# Fitting a nanobody to a bacterial GGDEF domain

How can one binder satisfy both the polar and the greasy parts of a protein surface? The site considered here, on a bacterial GGDEF domain-containing protein, places aspartates, histidines and serines close to hydrophobic side chains on strands and helices. Burying the greasy groups can pay, but polar groups that lose their water need new partners.

All structures and changes in binding described here are computed predictions, not measurements.

Target sequence: MEEAMKMDLYRYQRYGVPFSISVFYSDSSEVVDVIDRFTRTTDTVVKLDTHVFCVIYGNTGYEEAFKASENILYDMKNEHPHAKVSAGMTSVTTSDIPKDMLQRALHNLGHAIKNDESSVEDDGVIDYLVQNMFNYVN

Starting nanobody: QVQLVQSGGGLVQAGGSLRLSCAASVRISSLNAMGWYRQAPGKQRELVADIFISGRKNYADSGKGRFTISRDNAKNTVYLQMNRLKPEDTAVYYCHALVLGDYLISAWGQGTQVTVSS

Folding the sequences together gives this model.
Amino acid sequence: MEEAMKMDLYRYQRYGVPFSISVFYSDSSEVVDVIDRFTRTTDTVVKLDTHVFCVIYGNTGYEEAFKASENILYDMKNEHPHAKVSAGMTSVTTSDIPKDMLQRALHNLGHAIKNDESSVEDDGVIDYLVQNMFNYVN
Amino acid sequence: QVQLVQSGGGLVQAGGSLRLSCAASVRISSLNAMGWYRQAPGKQRELVADIFISGRKNYADSGKGRFTISRDNAKNTVYLQMNRLKPEDTAVYYCHALVLGDYLISAWGQGTQVTVSS
């Protein structure tokens, strides 16, 4: 996993080139056996476990990565309507190491799994909740 | 972390039955998935059956209709009932558990030999 992000993290740290990741989970073997069919040629897919895989979106910022993640999720659901697909997404930030990004994506995935329907969860919800704990918000 | 202790297995005649058990060191109601994989000599490890926290079950075609996965939360144990066993079911069977939280935890049992004689 760490080696798969190495060049993207180097480009971010040196040149400010953004990248993002999504960790996908499904309880359906039909979906996980064919994940490569739903990703783009430029995406890097890393299997983390039997039903868990990470997609790395090189040179891809937050908004584009979220849309790419939703497209993958909806394509999987269209082919396998009874499957539930959950994803947790994050984009690289200052001082990230690969472990930090994976942990954020897994945390966001945990929220997505709790939803009754298939969904992509991202840092926006977490950042908003943390900010509201410490700040006045109207 | 998660420790998985397997029991069951052994030698059985073709057409016979075996039940594999896998006890977890944590409450299985907190695990995202548990299941069995098998590996025959010279082959890759393959899914046999799994059961997810959602209640969804997946079965490989090789055992579909003959194998049944179930769980008993009170005993913290997942079972694989294998009926009408064939010589090609001979393999080492491994229990697996998946936990998704702030960390991904993937745990495997020690393995148990199942041998089906003709």
């Amino acid at each position: 996993m760490e080696e798969a992000m190495k060049m993207d993290l180097y480009r971010y740290q040196r040149y400010g080139v953004p990248f993002s990741i999504s960790v996908f989970y499904s309880d359906s073997s039909e979906v996980v056996d064919v994940i490569d069919r739903f990703t783009r040629t430029t995406d890097t897919v890393v299997k983390l476990d039997t039903h868990v895989f990470c997609v790395i979106y090189g040179n891809t910022g937050y908004e584009e990565a979220f849309k790419a993640s939703e497209n993958i999720l909806y394509d999987m659901k269209n082919e396998h309507p009874h499957a539930k697909v959950s994803a947790g997404m994050t984009s690289v930030t200052t001082s990230d190491i690969p472990k930090d990004m994976l942990q954020r994506a897994l945390h966001n995935l945990g929220h997505a799994i709790k939803n009754d329907e298939s969904s992509v969860e991202d840092d926006g919800v977490i950042d908003y909740l943390v900010q509201n704990m410490f700040n006045y918000v109207n | 972390q998660v420790q998985l202790v397997q029991s069951g297995g052994g030698l059985v005649q073709a057409g016979g039955s075996l039940r594999l058990s896998c006890a977890a060191s944590v409450r299985i109601s907190s695990l995202n998935a548990m299941g069995w994989y098998r590996q025959a000599p010279g082959k890759q490890r393959e899914l046999v059956a799994d059961i997810f926290i959602s209640g969804r079950k997946n079965y490989a075609d090789s055992g579909k209709g003959r194998f049944t996965i179930s769980r008993d939360n009170a005993k913290n144990t997942v079972y694989l009932q294998m009926n009408r066993l064939k010589p090609e079911d001979t393999a080492v069977y491994y229990c697996h558990a998946l936990v998704l939280g702030d960390y991904l935890i993937s745990a495997w049992g020690q393995g148990t030999q199942v041998t089906v004689s003709s």

Residues are numbered sequentially along each chain, not by an antibody scheme. Substitutions are always in the binder, and each design is built from and compared with the best so far, the incumbent.

## 1. D102Q + L104F

With D102Q + L104F, predicted binding is weaker. In CDR3, D102 hydrogen-bonds to target H107, whereas glutamine finds no steady partner. L104 lies against target L48, D49, V52 and L106; phenylalanine keeps these except V52. Either loss could matter, and the starting design remains the incumbent.

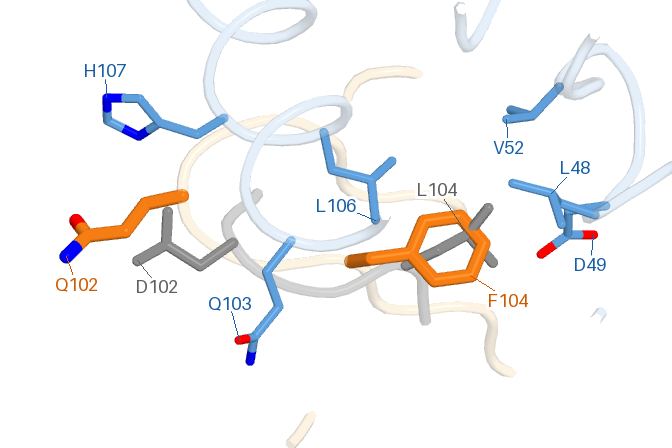
D102Q + L104F near target L48, V52, L106 and H107, with old side chains gray, new ones orange and target residues blue. In every panel, a dashed line is a polar contact in that particular model; only those that persist from model to model count as bonds in the text.

## 2. F52K + N58R

F52K + N58R is predicted to diminish binding greatly. In the incumbent's CDR2, F52 rests against target Y25, D27 and H51, while N58 hydrogen-bonds to the backbone of target D27 and S29. The variant cannot be placed reliably. Its long, charged side chains may be hard to accommodate, but their effects are inseparable.

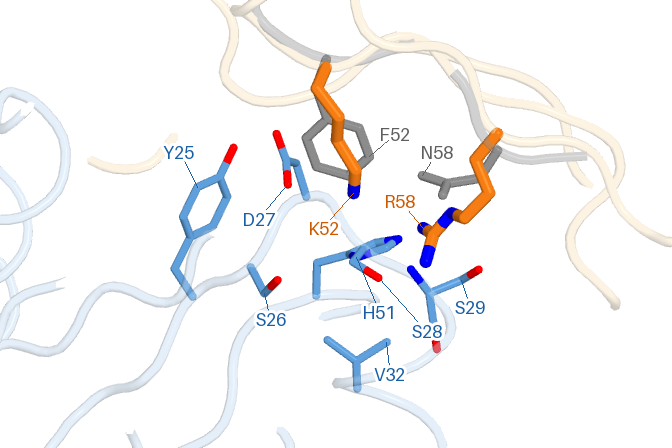
F52K + N58R laid onto the incumbent's pose, near target Y25, D27, S29 and H51.

## 3. F52Y + D102N

Predicted binding is much weaker for F52Y + D102N. Chemically the changes are modest: a hydroxyl joins the ring beside target Y25, D27 and H51, and the partner of target H107 loses its charge. With no dependable model of this complex, the cause remains open.

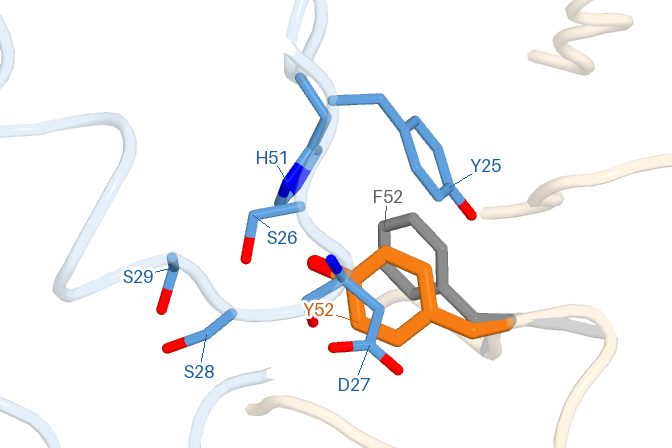
F52Y laid onto the incumbent's pose, near target Y25, D27 and H51.

## 4. L100W + Y103N

L100W + Y103N is predicted to destabilize the complex severely. CDR3 residue L100 normally nestles among target Y25, V52 and I113, and binder Y103 leans on target Q103. Tryptophan may be too large for the leucine's space, although the variant's placement is uncertain and asparagine could contribute.

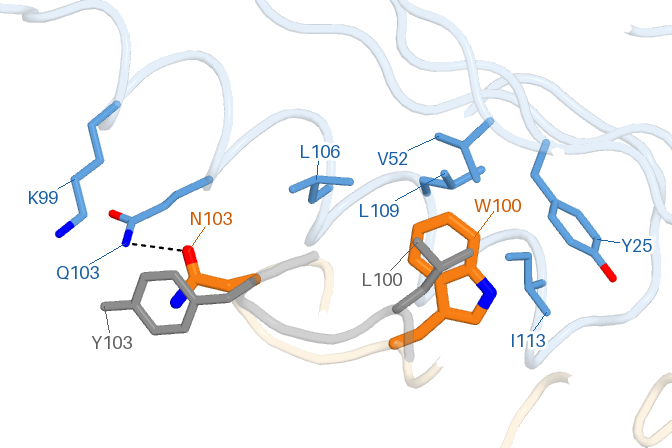
L100W + Y103N near target Y25, V52, Q103 and I113.

## 5. L98V + L104I

L98V + L104I gives weaker predicted binding. Both CDR3 leucines touch target V52, and neither replacement does. Framework residue Y37 also loses its packing against target T50. Valine and isoleucine are hydrophobic but branch next to the backbone, so the result suggests that reach and shape matter here.

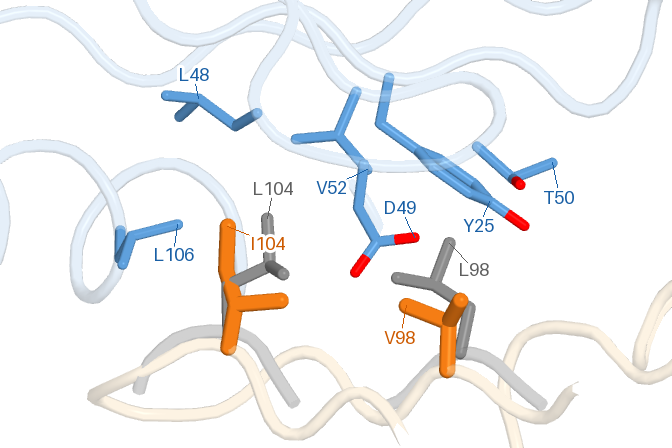
L98V + L104I near target L48, D49, V52 and L106.

## 6. N58D + L98F

N58D + L98F is predicted to diminish binding sharply, and no convincing binding arrangement emerges. Aspartate cannot donate hydrogen bonds as N58 can, and it brings negative charge near target D27. Phenylalanine, meanwhile, may crowd target D49 and V52, which L98 touches. Either explanation is plausible.

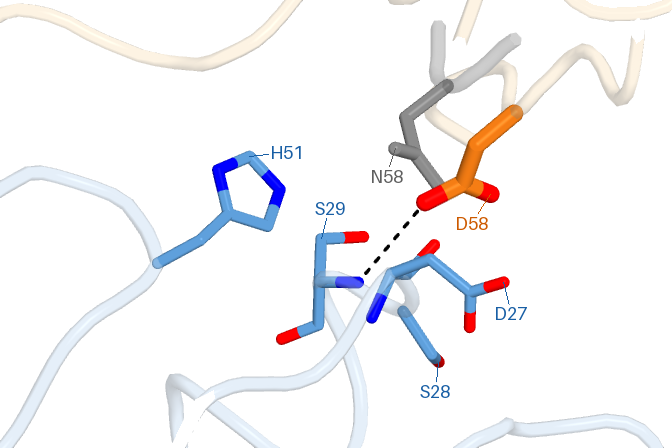
N58D near target D27, S28, S29 and H51.

## 7. R56K + V99L

R56K + V99L is predicted to boost binding and becomes the incumbent. In CDR2, lysine keeps arginine's hydrogen bond to the backbone of target D27, gives up target S28, and gains a salt bridge with D27. That charge pair may help, though an indirect effect of L99 is possible; like valine, it makes no steady target contact.

Binder D102 loses its bond to target H107, which therefore seems dispensable, and L104 slips away from target D49.

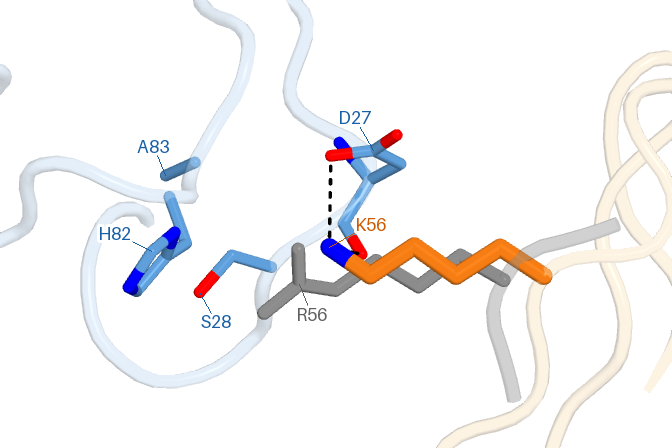
R56K near target D27, S28, H82 and A83.

## 8. L104F

L104F alone is predicted to destabilize the complex. The ring touches target L48, D49 and V52 but loses the leucine's contact with target L106. As in design 1, it reaches only part of the hydrophobic cluster, suggesting that leucine's shape fits better.

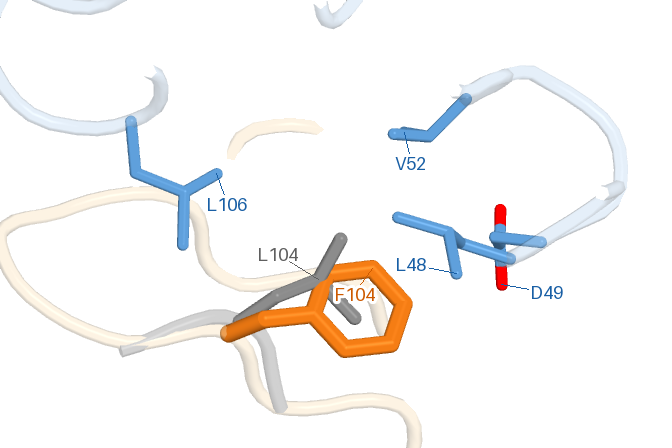
L104F near target L48, D49, V52 and L106.

## 9. F52T

Predicted binding is stronger with F52T, which is carried forward. Threonine keeps contact with target D27 but gives up the ring's contacts with target Y25 and H51. Nearby, K56 loses its salt bridge and gains contact with target S28, while N58 gains a hydrogen bond to the backbone of target S29. Binder Y37 and L98 lose packing against target T50 and V52, respectively.

The contacts alone do not explain the gain. Perhaps a small polar side chain lets CDR2 settle better against this polar loop.

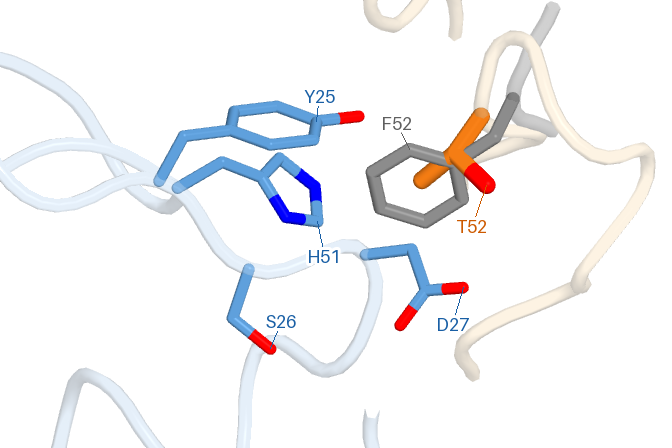
F52T near target Y25, D27 and H51.

## 10. D50Y

D50Y makes predicted binding far weaker. CDR2 residue D50 sits against target H51 and hydrogen-bonds to it. Tyrosine replaces that compact carboxylate with a bulky neutral ring, and the complex can no longer be modelled reliably. This single substitution points to a close requirement for size, charge or both.

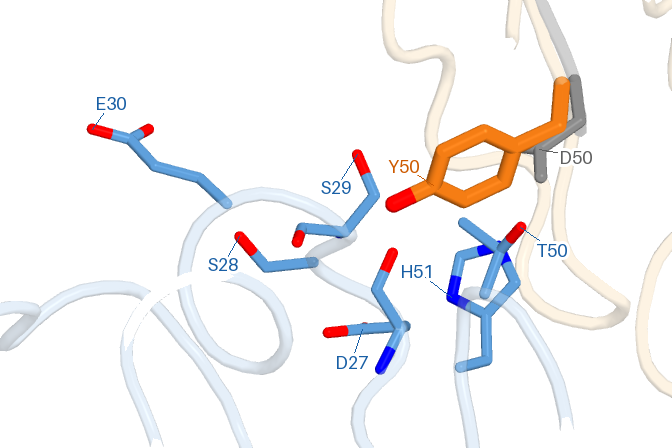
D50Y laid onto the incumbent's pose, near target S29, T50 and H51.

## 11. D50Q + S106H

D50Q + S106H is predicted to destabilize the complex greatly, again leaving its arrangement uncertain. Glutamine can form hydrogen bonds but is longer than aspartate and uncharged, so it may serve target H51 poorly. Histidine could also be responsible: it adds bulk where CDR3 residue S106 only grazes target D49.

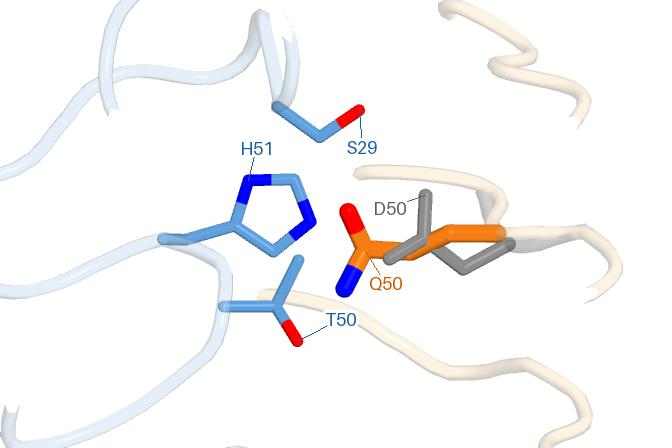
D50Q laid onto the incumbent's pose, near target S29, T50 and H51.

## 12. A33P + Y103L

For A33P + Y103L, predicted binding is much weaker. Proline in CDR1 keeps alanine's contact with target H51. Leucine settles against target Q103, which the tyrosine now only brushes, and L100 gains contact with target L109.

However, binder N32 trades its backbone hydrogen bond to target Y25 for a side-chain one, and N58 loses its bond to the backbone of target S29. Proline may distort CDR1, though this pair cannot establish that.

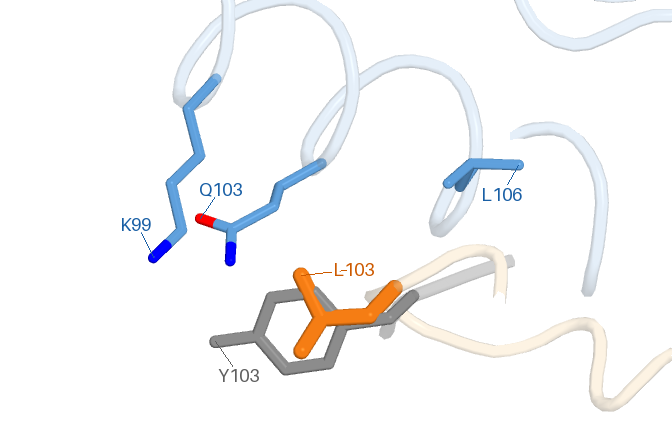
Y103L near target K99, Q103 and L106.

## 13. A33S + Y103E

A33S + Y103E leaves predicted binding essentially unchanged, so the incumbent stays. Serine only skims target D49 and H51, and glutamate makes glancing contact with target K99, Q103 and L106, without a salt bridge. The binder's Y103 ring thus seems unnecessary, which adds to the suspicion of proline in design 12.

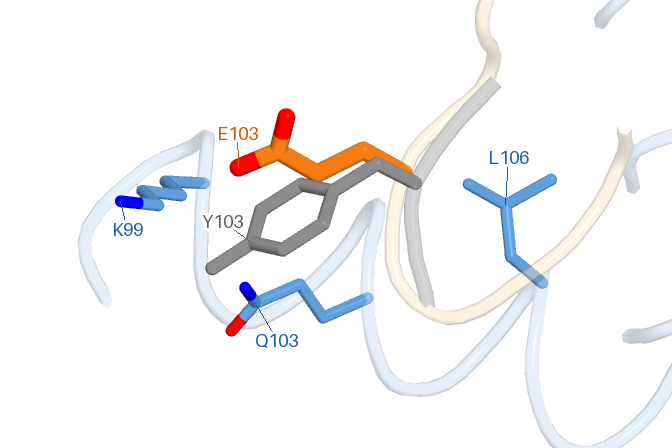
Y103E near target K99, Q103 and L106.

## 14. L104R

L104R is predicted to diminish binding severely. Arginine stays against target L48 and even hydrogen-bonds to its backbone, but loses the leucine's contact with target V52. The new bond probably cannot repay the cost of placing a charge in a hydrophobic cluster.

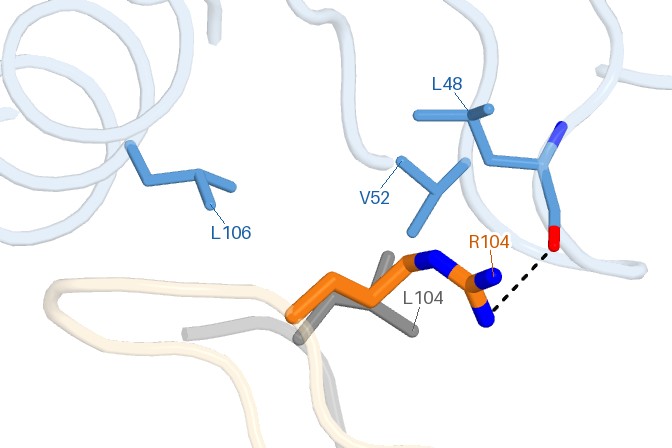
L104R near target L48, V52 and L106.

## 15. I53S + K56W

I53S + K56W is predicted to stabilize the complex and becomes the incumbent. Tryptophan retains lysine's contacts with target D27 and S28 and extends to H82 and A83 on another target loop. Binder T52 also gains a hydrogen bond to target D27.

At neighboring position 53, isoleucine only grazes target Y25, and serine has no steady contact. The broad indole ring is the likelier source of the gain, although neither substitution is tested alone.

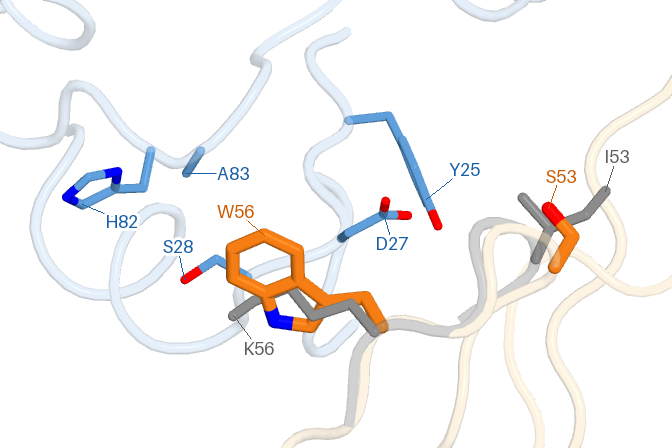
I53S + K56W near target Y25, D27, S28, H82 and A83.

## 16. S54R + L100T

S54R + L100T yields far weaker predicted binding. In CDR2, arginine replaces serine's hydrogen bond to target D27 with a salt bridge and touches target K84. Binder D102 also regains target H107. But threonine loses L100's packing against target Y25 and only brushes target V52 and I113. Lost hydrophobic burial may outweigh the polar gains, and arginine may also pay for approaching a lysine.

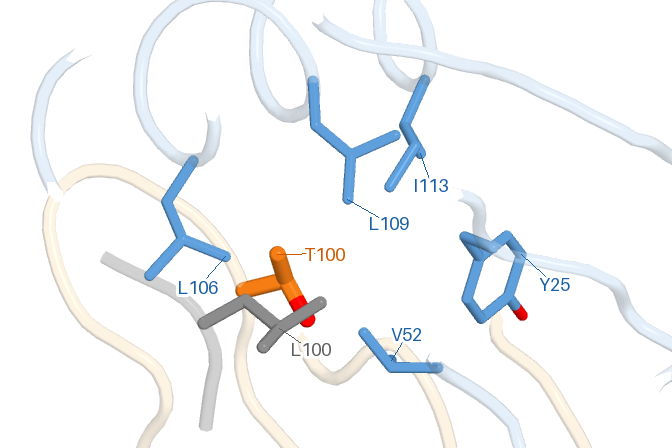
L100T near target Y25, V52, L109 and I113.

## 17. L100I + S106R

With L100I + S106R, predicted binding is about the same, and the incumbent is retained. Isoleucine keeps target Y25 but exchanges target V52 for L109. Arginine, replacing a serine with little contact, forms a salt bridge with target D49 and a hydrogen bond to the backbone of target L48. Binder H96 gains a bond to target D49, and L104 regains target L106.

The substitutions may offset each other, or the cost of stripping water from the charges may cancel the new bonds.

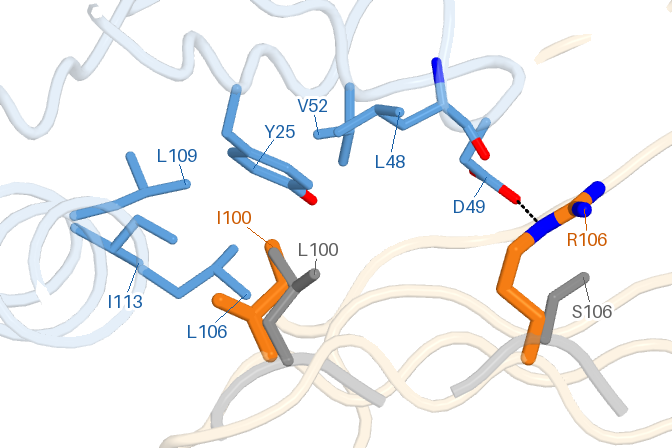
L100I + S106R near target Y25, L48, D49, V52 and L109.

## 18. S54M + L100Y

S54M + L100Y is predicted to destabilize the complex strongly, and no reliable placement is found. Methionine removes the hydroxyl that bonds to target D27. Tyrosine puts a large ring where L100 meets target Y25 and V52, recalling the tryptophan of design 4. Either could be responsible.

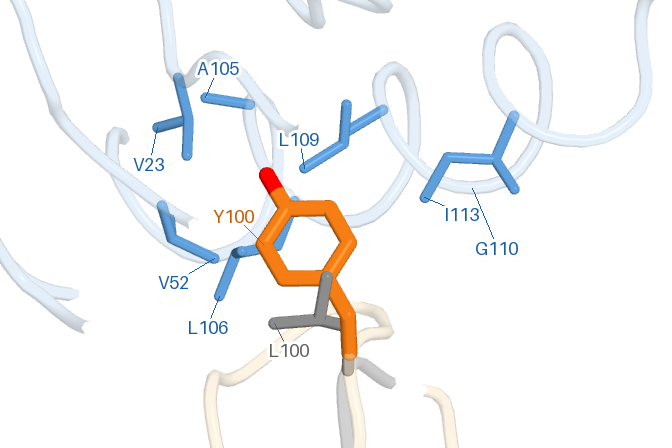
L100Y laid onto the incumbent's pose, near target V52, L106, L109 and I113.

## What this target wants from a binder

The best overall is design 15, which carries F52T + I53S + R56W + V99L relative to the start. Its interface is modelled with confidence, and its predicted binding is far stronger than that of the starting nanobody.

Final nanobody: QVQLVQSGGGLVQAGGSLRLSCAASVRISSLNAMGWYRQAPGKQRELVADITSSGWKNYADSGKGRFTISRDNAKNTVYLQMNRLKPEDTAVYYCHALLLGDYLISAWGQGTQVTVSS

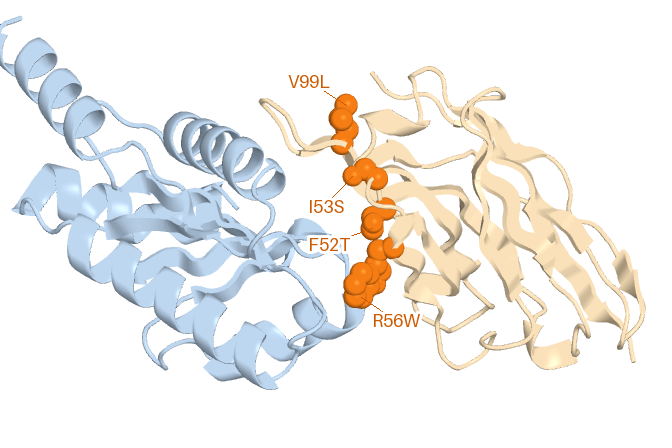
The final complex, with the target pale blue, the binder pale orange and side chains that differ from the start as orange spheres.

Along the target's polar loops, the predictions favor compact hydrogen-bonding side chains. Binder T52 and S54 engage target D27, N58 bonds to target S29 and the backbone of D27, and D50 pairs with target H51. Binder N32 and Y37 add bonds to target Y25 and T50. Position 56 has room for a broad aromatic side chain, with tryptophan reaching target H82 and A83.

On the target's strands, the predictions favor leucines: binder L98 against target D49, L100 against target Y25 and V52, and L104 against target L48 and V52. Isoleucine is tolerated at 100, at least alongside S106R, and binder positions 102 and 103 appear less important.

The clearest things to avoid are tyrosine at binder position 50 and arginine or phenylalanine at 104. Paired substitutions also argue, less firmly, against proline at 33, charge at 58, long side chains at 54, and large rings or threonine at 100. Overall, the predictions favor a side chain whose size and shape suit its place over one that simply adds a hydrogen bond or salt bridge.